The binder covered a surface with two kinds of chemistry: an aspartate-rich stretch of loop and strand, and a nonpolar patch where the target's N-terminus met a tyrosine and a tryptophan. That target was a DUF2442 domain-containing protein from Cyanophyceae, and the binder was a helical miniprotein of 77 residues.

Target sequence: MICPKITSAKIIENYTLLVTFSNHQTRKYNCEKLTENPAFLPLKQYSFFKNFQIDPSGSGIVWNDEIDISEYEIWTNGIQESALDQLSTSVNPDHD

Starting binder: NSVLSEEELRRIFAKVMAEVAKRRGMEFDVENPEESFEKSGMSERQLAKIAKELGLSEEEIEQLIEYRERLKAKFLQ

Predicted complex (target, then binder):
Amino acid sequence: MICPKITSAKIIENYTLLVTFSNHQTRKYNCEKLTENPAFLPLKQYSFFKNFQIDPSGSGIVWNDEIDISEYEIWTNGIQESALDQLSTSVNPDHD
Amino acid sequence: NSVLSEEELRRIFAKVMAEVAKRRGMEFDVENPEESFEKSGMSERQLAKIAKELGLSEEEIEQLIEYRERLKAKFLQ
């Protein structure tokens, strides 16, 4: 199985990114948990968190030279929504 | 050409990972560097940056990046 590259990302909730990958799949990644590590504490400031960039190679989300997270981290530890939720199949979306 | 063996690649990769972990105040398990990679989320960007600071050539850095890709594929099995 190949880990895809990041193609886009947007903020959908406080400190949560919705990340889209080159295989058109998505992951929700809550960055708040990263702040349990002191190296990532600046992310607690929303103004810092919102000013992210996608690495040109699609290999990560970058806030500055020292603070980034890899595409692998997001792909493996992000939350995958159900296929119905992600694809919006027009079938009843509240099915669990 | 600067072709690194699998053993050399593994050893150097672990050294780079240890340096990234040190800068981030994270523990690094020298006995289980592959598990440390899985949990650390070390980016290709950090790998290349630290490898260059440690004096690796462009060719060696590319081999490490490729090794990182192989390790990712292995863990996604």

Every structure here was predicted and every outcome inferred from those predictions, with nothing measured. In the starting model, the binder's Arg24, Ser43, Arg45, Gln46 and Lys49 gathered around target Asp65 and Asp68, while its fourth helix ran past target Glu71 to the nonpolar patch. Each mutant was built from and compared with the reference, meaning the best design so far.

Met42His/Lys72Arg changed a loop methionine that grazed target Ser70 and a helix 4 lysine that lay against target Cys3 and Tyr72, paired with Glu71 and sat near Lys5. The calculation strongly disfavored it. No reliable bound arrangement emerged, so the loss could not be traced to a contact or to either mutation.

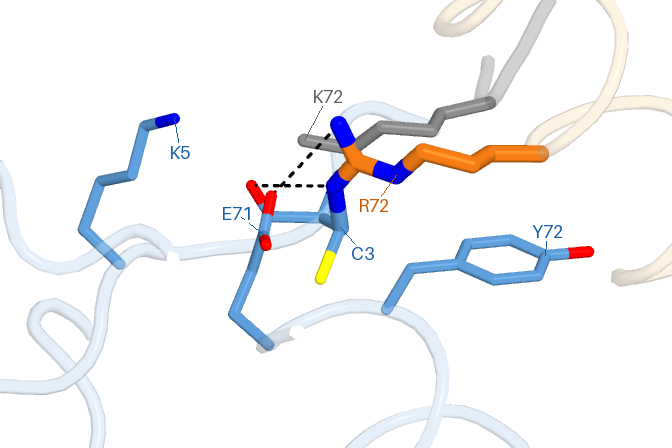
Lys72Arg near target Cys3, Lys5, Glu71 and Tyr72, with the old side chain gray, the new one orange and target residues blue. The close-ups each come from a single predicted structure, whose polar contacts are dashed; the discussion ignores those that don't recur across predictions.

Leu76Tyr replaced the helix 4 leucine nestled among target Met1, Cys3, Tyr72 and Trp75. The result was a predicted loss. The tyrosine reached target Ile2 but gave up Tyr72, suggesting that a larger, flatter side chain fitted this patch less well.

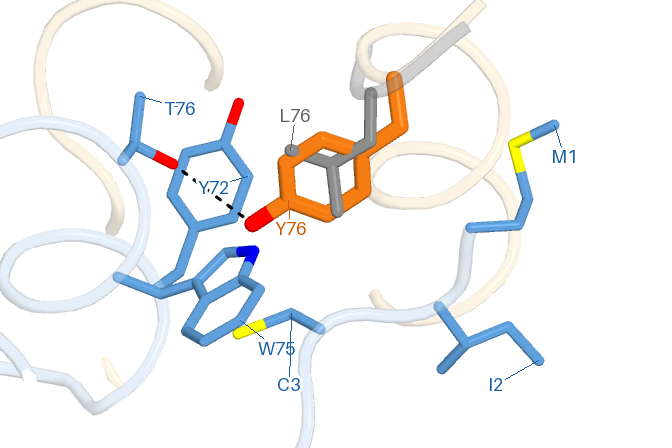
Leu76Tyr among target Met1, Ile2, Cys3, Tyr72 and Trp75.

Glu38Gln removed the charge from a helix 2 residue that only brushed target Tyr72. The prediction hardly moved, and the reference stayed. Glutamine made the same faint contact, so the charge seemed to matter little in this design.

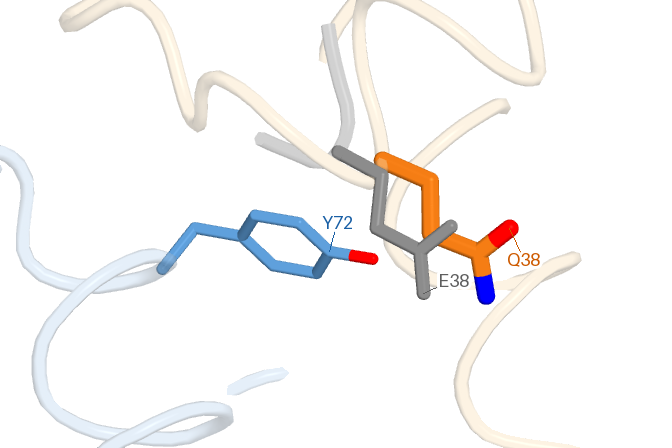
Glu38Gln beside target Tyr72.

Arg68Lys exchanged one positive residue for another in helix 4, where arginine formed a salt bridge with target Glu71. A large predicted loss followed, and the binder could no longer be placed with confidence. Charge alone was apparently insufficient, perhaps because lysine lacks the reach and the broad hydrogen-bonding group of arginine.

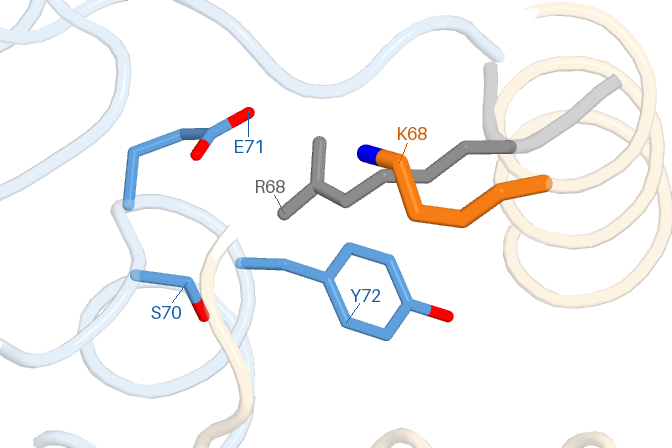
Arg68Lys near target Ser70, Glu71 and Tyr72.

Glu44Leu altered a helix 3 glutamate in marginal contact with target Lys5, Ser57 and Ser59. This mutant was heavily disfavored. There was no dependable complex to inspect, though a greasy side chain may have been a poor match for such polar neighbors.

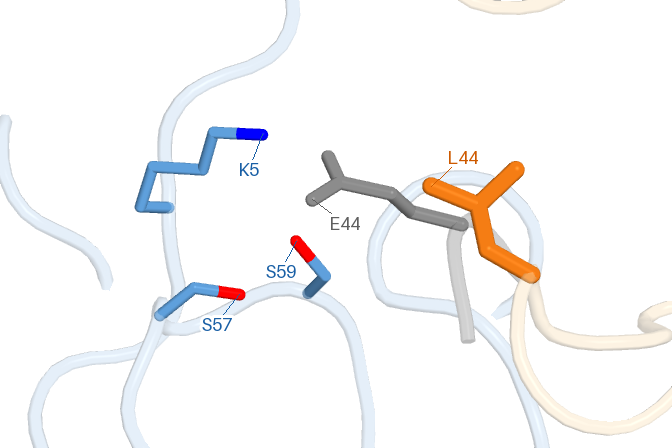
Glu44Leu facing target Lys5, Ser57 and Ser59.

Arg45Ala/Arg68Pro replaced two binder arginines. Arg45, in helix 3, had rested on target Val62 and Asp65, hydrogen-bonded to the Asp65 backbone and formed salt bridges with Asp65 and Asp68, while Arg68 had paired with Glu71. The predicted loss was large, with no trustworthy placement of the binder. Removing the charge pairs could explain it, as could proline's tendency to break helices.

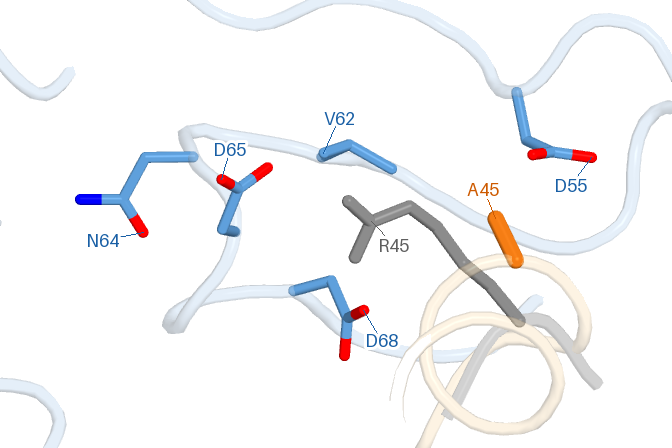
Arg45Ala near target Val62, Asp65 and Asp68.

Glu44Gln/Phe75Leu changed the glutamate at the edge of target Lys5, Ser57 and Ser59, along with a helix 4 phenylalanine that skimmed target Tyr72. The calculation strongly favored the pair, which became the new reference. Gln44 now settled against target Ser59, whereas Leu75 still only skimmed Tyr72. A neutral amide may have suited that polar spot, but the gain could not be assigned to one mutation.

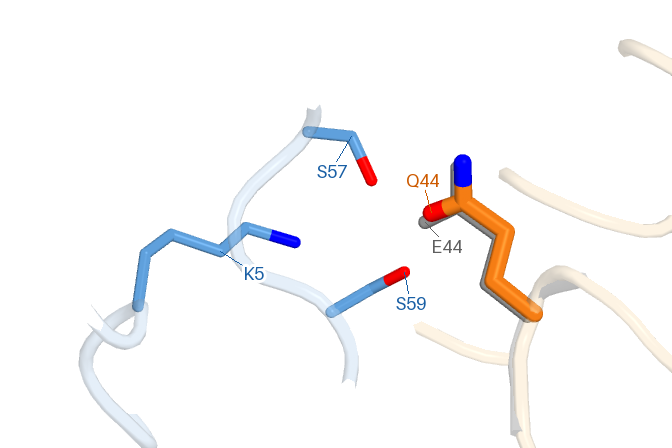
Glu44Gln facing target Lys5, Ser57 and Ser59.

Leu76Tyr was then made in this reference, where the leucine still contacted target Met1, Cys3, Tyr72 and Trp75. This time the predicted loss was large. Tyrosine again traded target Tyr72 for Ile2, and the same exchange in two backgrounds strengthened the inference that leucine's shape fitted better.

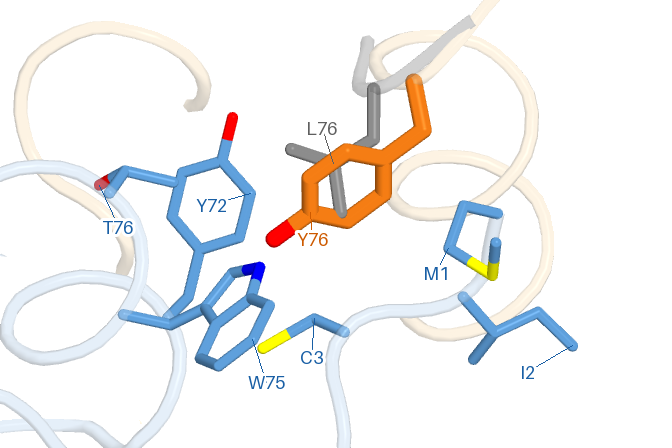
Leu76Tyr with target Met1, Ile2, Cys3, Tyr72 and Trp75.

Met42Ile/Gln46Leu altered the methionine bordering target Ser70 and a helix 3 glutamine that lay against target Asp68, hydrogen-bonding to it and to the Asp65 backbone. It was disfavored by the calculation. Ile42 remained peripheral, Leu46 scarcely reached Asp68, and binder Lys49 lost its own bond to the Asp65 backbone. Leucine's side chain cannot form hydrogen bonds, so a thinner polar network was a plausible cause in this background.

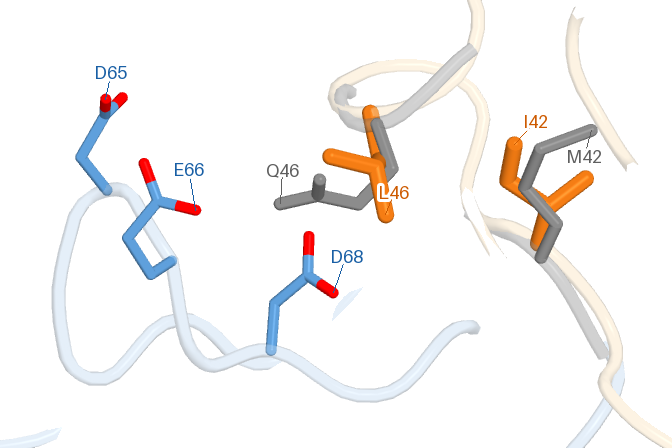
Gln46Leu and Met42Ile with target Asp65, Glu66 and Asp68.

Met42Ile alone changed just the loop residue that grazed target Ser70. The outcome was essentially neutral, and the mutation was not kept. Isoleucine made the same slight contact, which pointed to Gln46Leu, or the combination, as the source of the preceding loss.

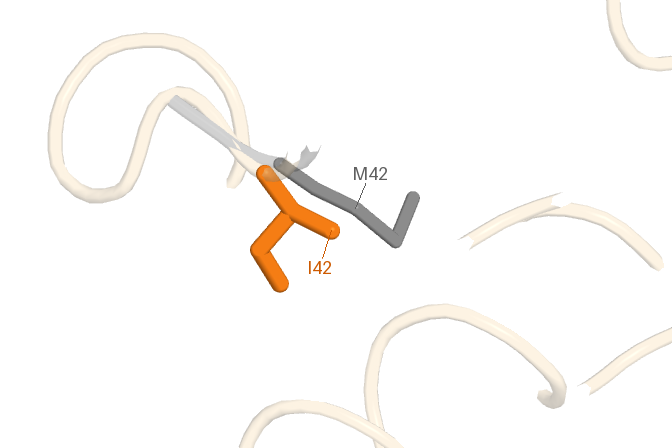
Met42Ile, with no target residue close enough to be drawn.

Gly25Phe put an aromatic ring at a binder loop position that had no consistent contact with the target. It brought a predicted gain and joined Gln44 and Leu75 in the reference. The ring lay on target Pro38 and Ala39, probably helping by covering nonpolar surface that glycine could not reach. Elsewhere, binder Glu38 gained a hydrogen bond to target Tyr72 and Leu75 closed against that tyrosine, while the binder's Gly41 backbone lost its bond to target Ser70.

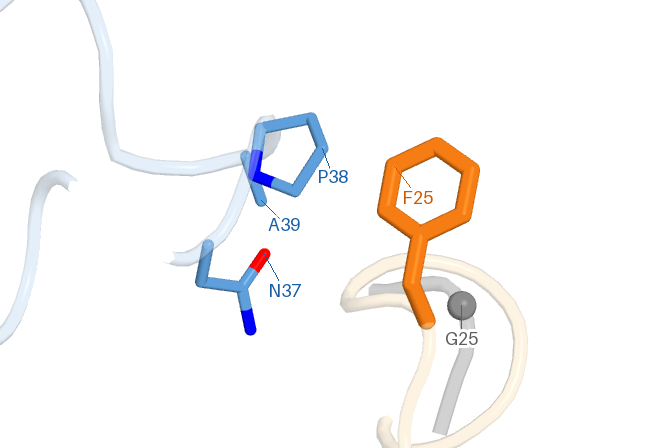
Gly25Phe beside target Asn37, Pro38 and Ala39.

Gln44Ser/Arg45Lys shortened two neighbors in helix 3. The glutamine had rested on target Ser59, and the arginine had touched target Val62 while holding Asp65 by packing, a backbone hydrogen bond and a salt bridge. The calculation strongly disfavored the change. Ser44 barely reached Ser59, and Lys45 kept only the salt bridge. Binder Phe37 also came off target Tyr72, and Glu38 and Gln46 lost hydrogen bonds to target Tyr72 and Asp68, respectively, suggesting a disturbance that spread across the interface.

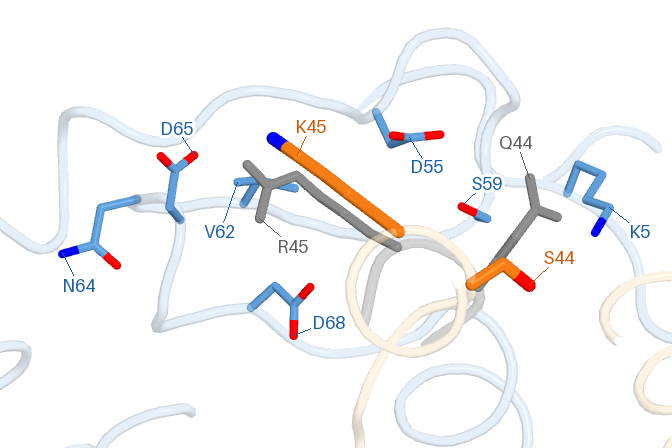
Arg45Lys and Gln44Ser with target Ser59, Val62, Asp65 and Asp68.

Gln46Leu/Lys72Ile replaced the glutamine bonded to target Asp65 and Asp68 and the lysine that lay on target Cys3 and Tyr72, close to Glu71 and Lys5. There was no clear predicted change, so the reference stood. Leu46 lost the glutamine's hydrogen bonds, while Ile72 kept the packing without the salt bridge. New salt bridges, from binder Arg23 to target Glu66 and binder Arg45 to target Asp68, may have compensated. The cost of Gln46Leu thus appeared to depend on context.

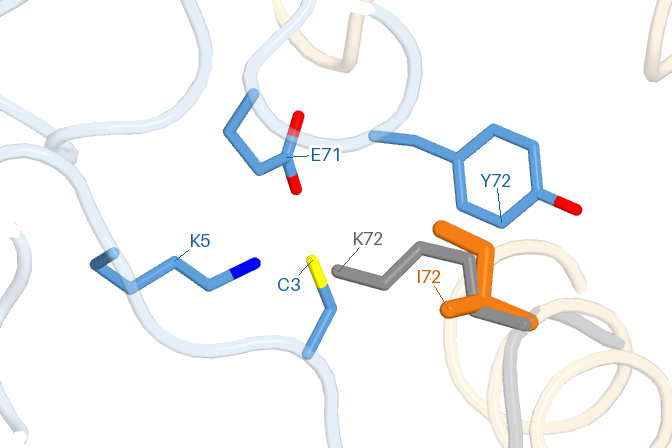
Lys72Ile near target Cys3, Lys5, Glu71 and Tyr72.

Arg45Val/Gln46Leu put nonpolar side chains at the adjacent positions that engaged target Val62, Asp65 and Asp68. This produced a predicted loss. Val45 touched target Asp55, Val62 and Asp65, and Leu46 bonded to Asp68 through its backbone, but the polar bonds of the old side chains were gone, as was binder Lys49's bond to the Asp65 backbone. Nonpolar contact seemed an incomplete substitute on so acidic a surface.

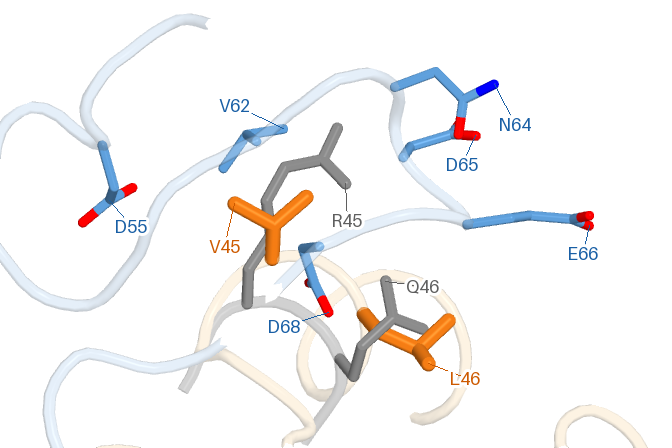
Arg45Val and Gln46Leu with target Asp55, Val62, Asp65 and Asp68.

Lys72Ile by itself removed the lysine that contacted target Cys3 and Tyr72 and paired with Glu71. The calculation neither favored nor disfavored it, and it was not carried forward. Isoleucine preserved the packing while shedding both the attraction to Glu71 and the repulsion from target Lys5, effects that may have roughly cancelled.

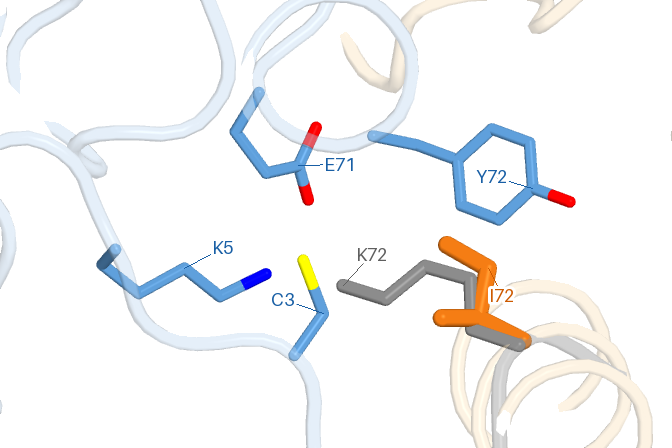
Lys72Ile with target Cys3, Lys5, Glu71 and Tyr72.

Glu38Ala/Arg45Val changed the glutamate that now leaned on and hydrogen-bonded to target Tyr72, together with the arginine at target Val62 and Asp65. A large predicted loss resulted. Ala38 hardly met Tyr72, and Val45 rested only on target Asp55. Weakening separate parts of the interface at once was the likely reason, although neither mutation was tested alone.

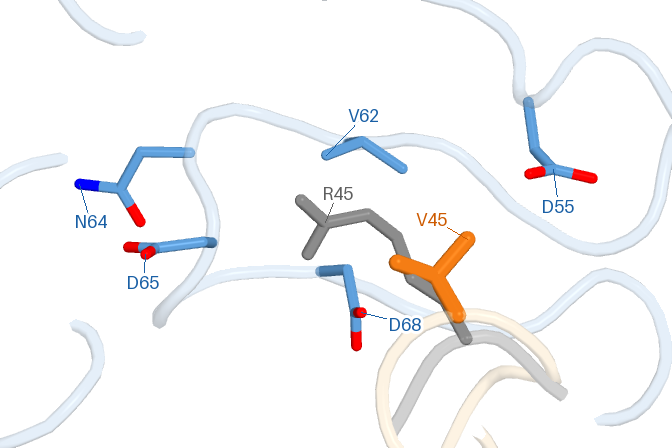
Arg45Val near target Asp55, Val62, Asp65 and Asp68.

Gln44Ser shortened only the residue lying against target Ser59. It was disfavored, though less severely than Gln44Ser/Arg45Lys. Serine made just a glancing contact there, binder Arg24 left target Ala39, and target Tyr72 lost Phe37's packing and Glu38's hydrogen bond from the binder. Glutamine's length therefore seemed to matter, and the comparison implied that Arg45Lys had added a cost of its own.

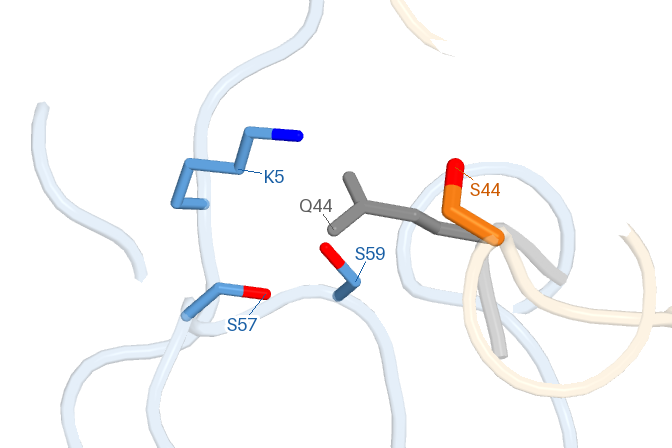
Gln44Ser facing target Lys5, Ser57 and Ser59.

The best design overall was Gly25Phe/Glu44Gln/Phe75Leu, which the calculation strongly favored over the start and whose interface was confidently predicted.

Final binder: NSVLSEEELRRIFAKVMAEVAKRRFMEFDVENPEESFEKSGMSQRQLAKIAKELGLSEEEIEQLIEYRERLKAKLLQ

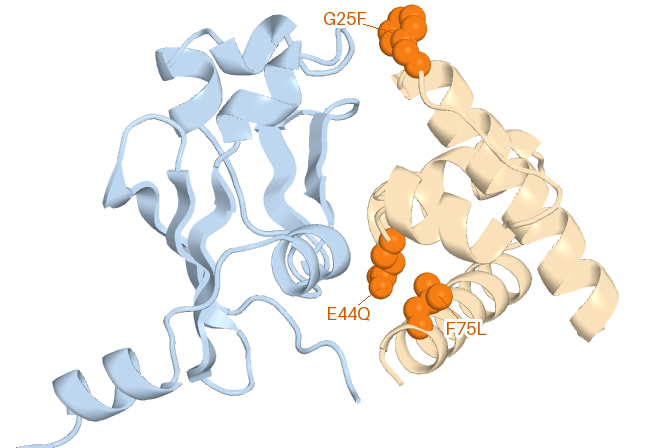
The whole final complex, with the target pale blue, the binder pale orange and the side chains that differ from the start as orange spheres.

The predictions favored a binder that met the target's acidic stretch with positive charges and hydrogen-bond donors. Binder Arg24, Ser43, Arg45, Gln46 and Lys49 carried that network around target Asp65 and Asp68, and binder Arg68 paired with target Glu71. Arginine was preferred at positions 45 and 68, although 45 was only ever changed alongside another residue. At position 44, glutamine did best, apparently because it was polar, neutral and long enough to reach target Ser59, though it arrived with Leu75, whose share remained unknown.

On the nonpolar surfaces, the predictions favored phenylalanine at binder position 25, over target Pro38 and Ala39, and leucine at 76, among target Met1, Cys3, Tyr72 and Trp75. Binder Phe37, Glu38, Lys72 and Leu75 completed the packing around that tyrosine. Glu38Gln, Met42Ile and Lys72Ile were each tolerated where tested. The changes to avoid, by these calculations, were tyrosine at 76, leucine or serine at 44, and the tested replacements of Arg45 or Arg68, even with lysine.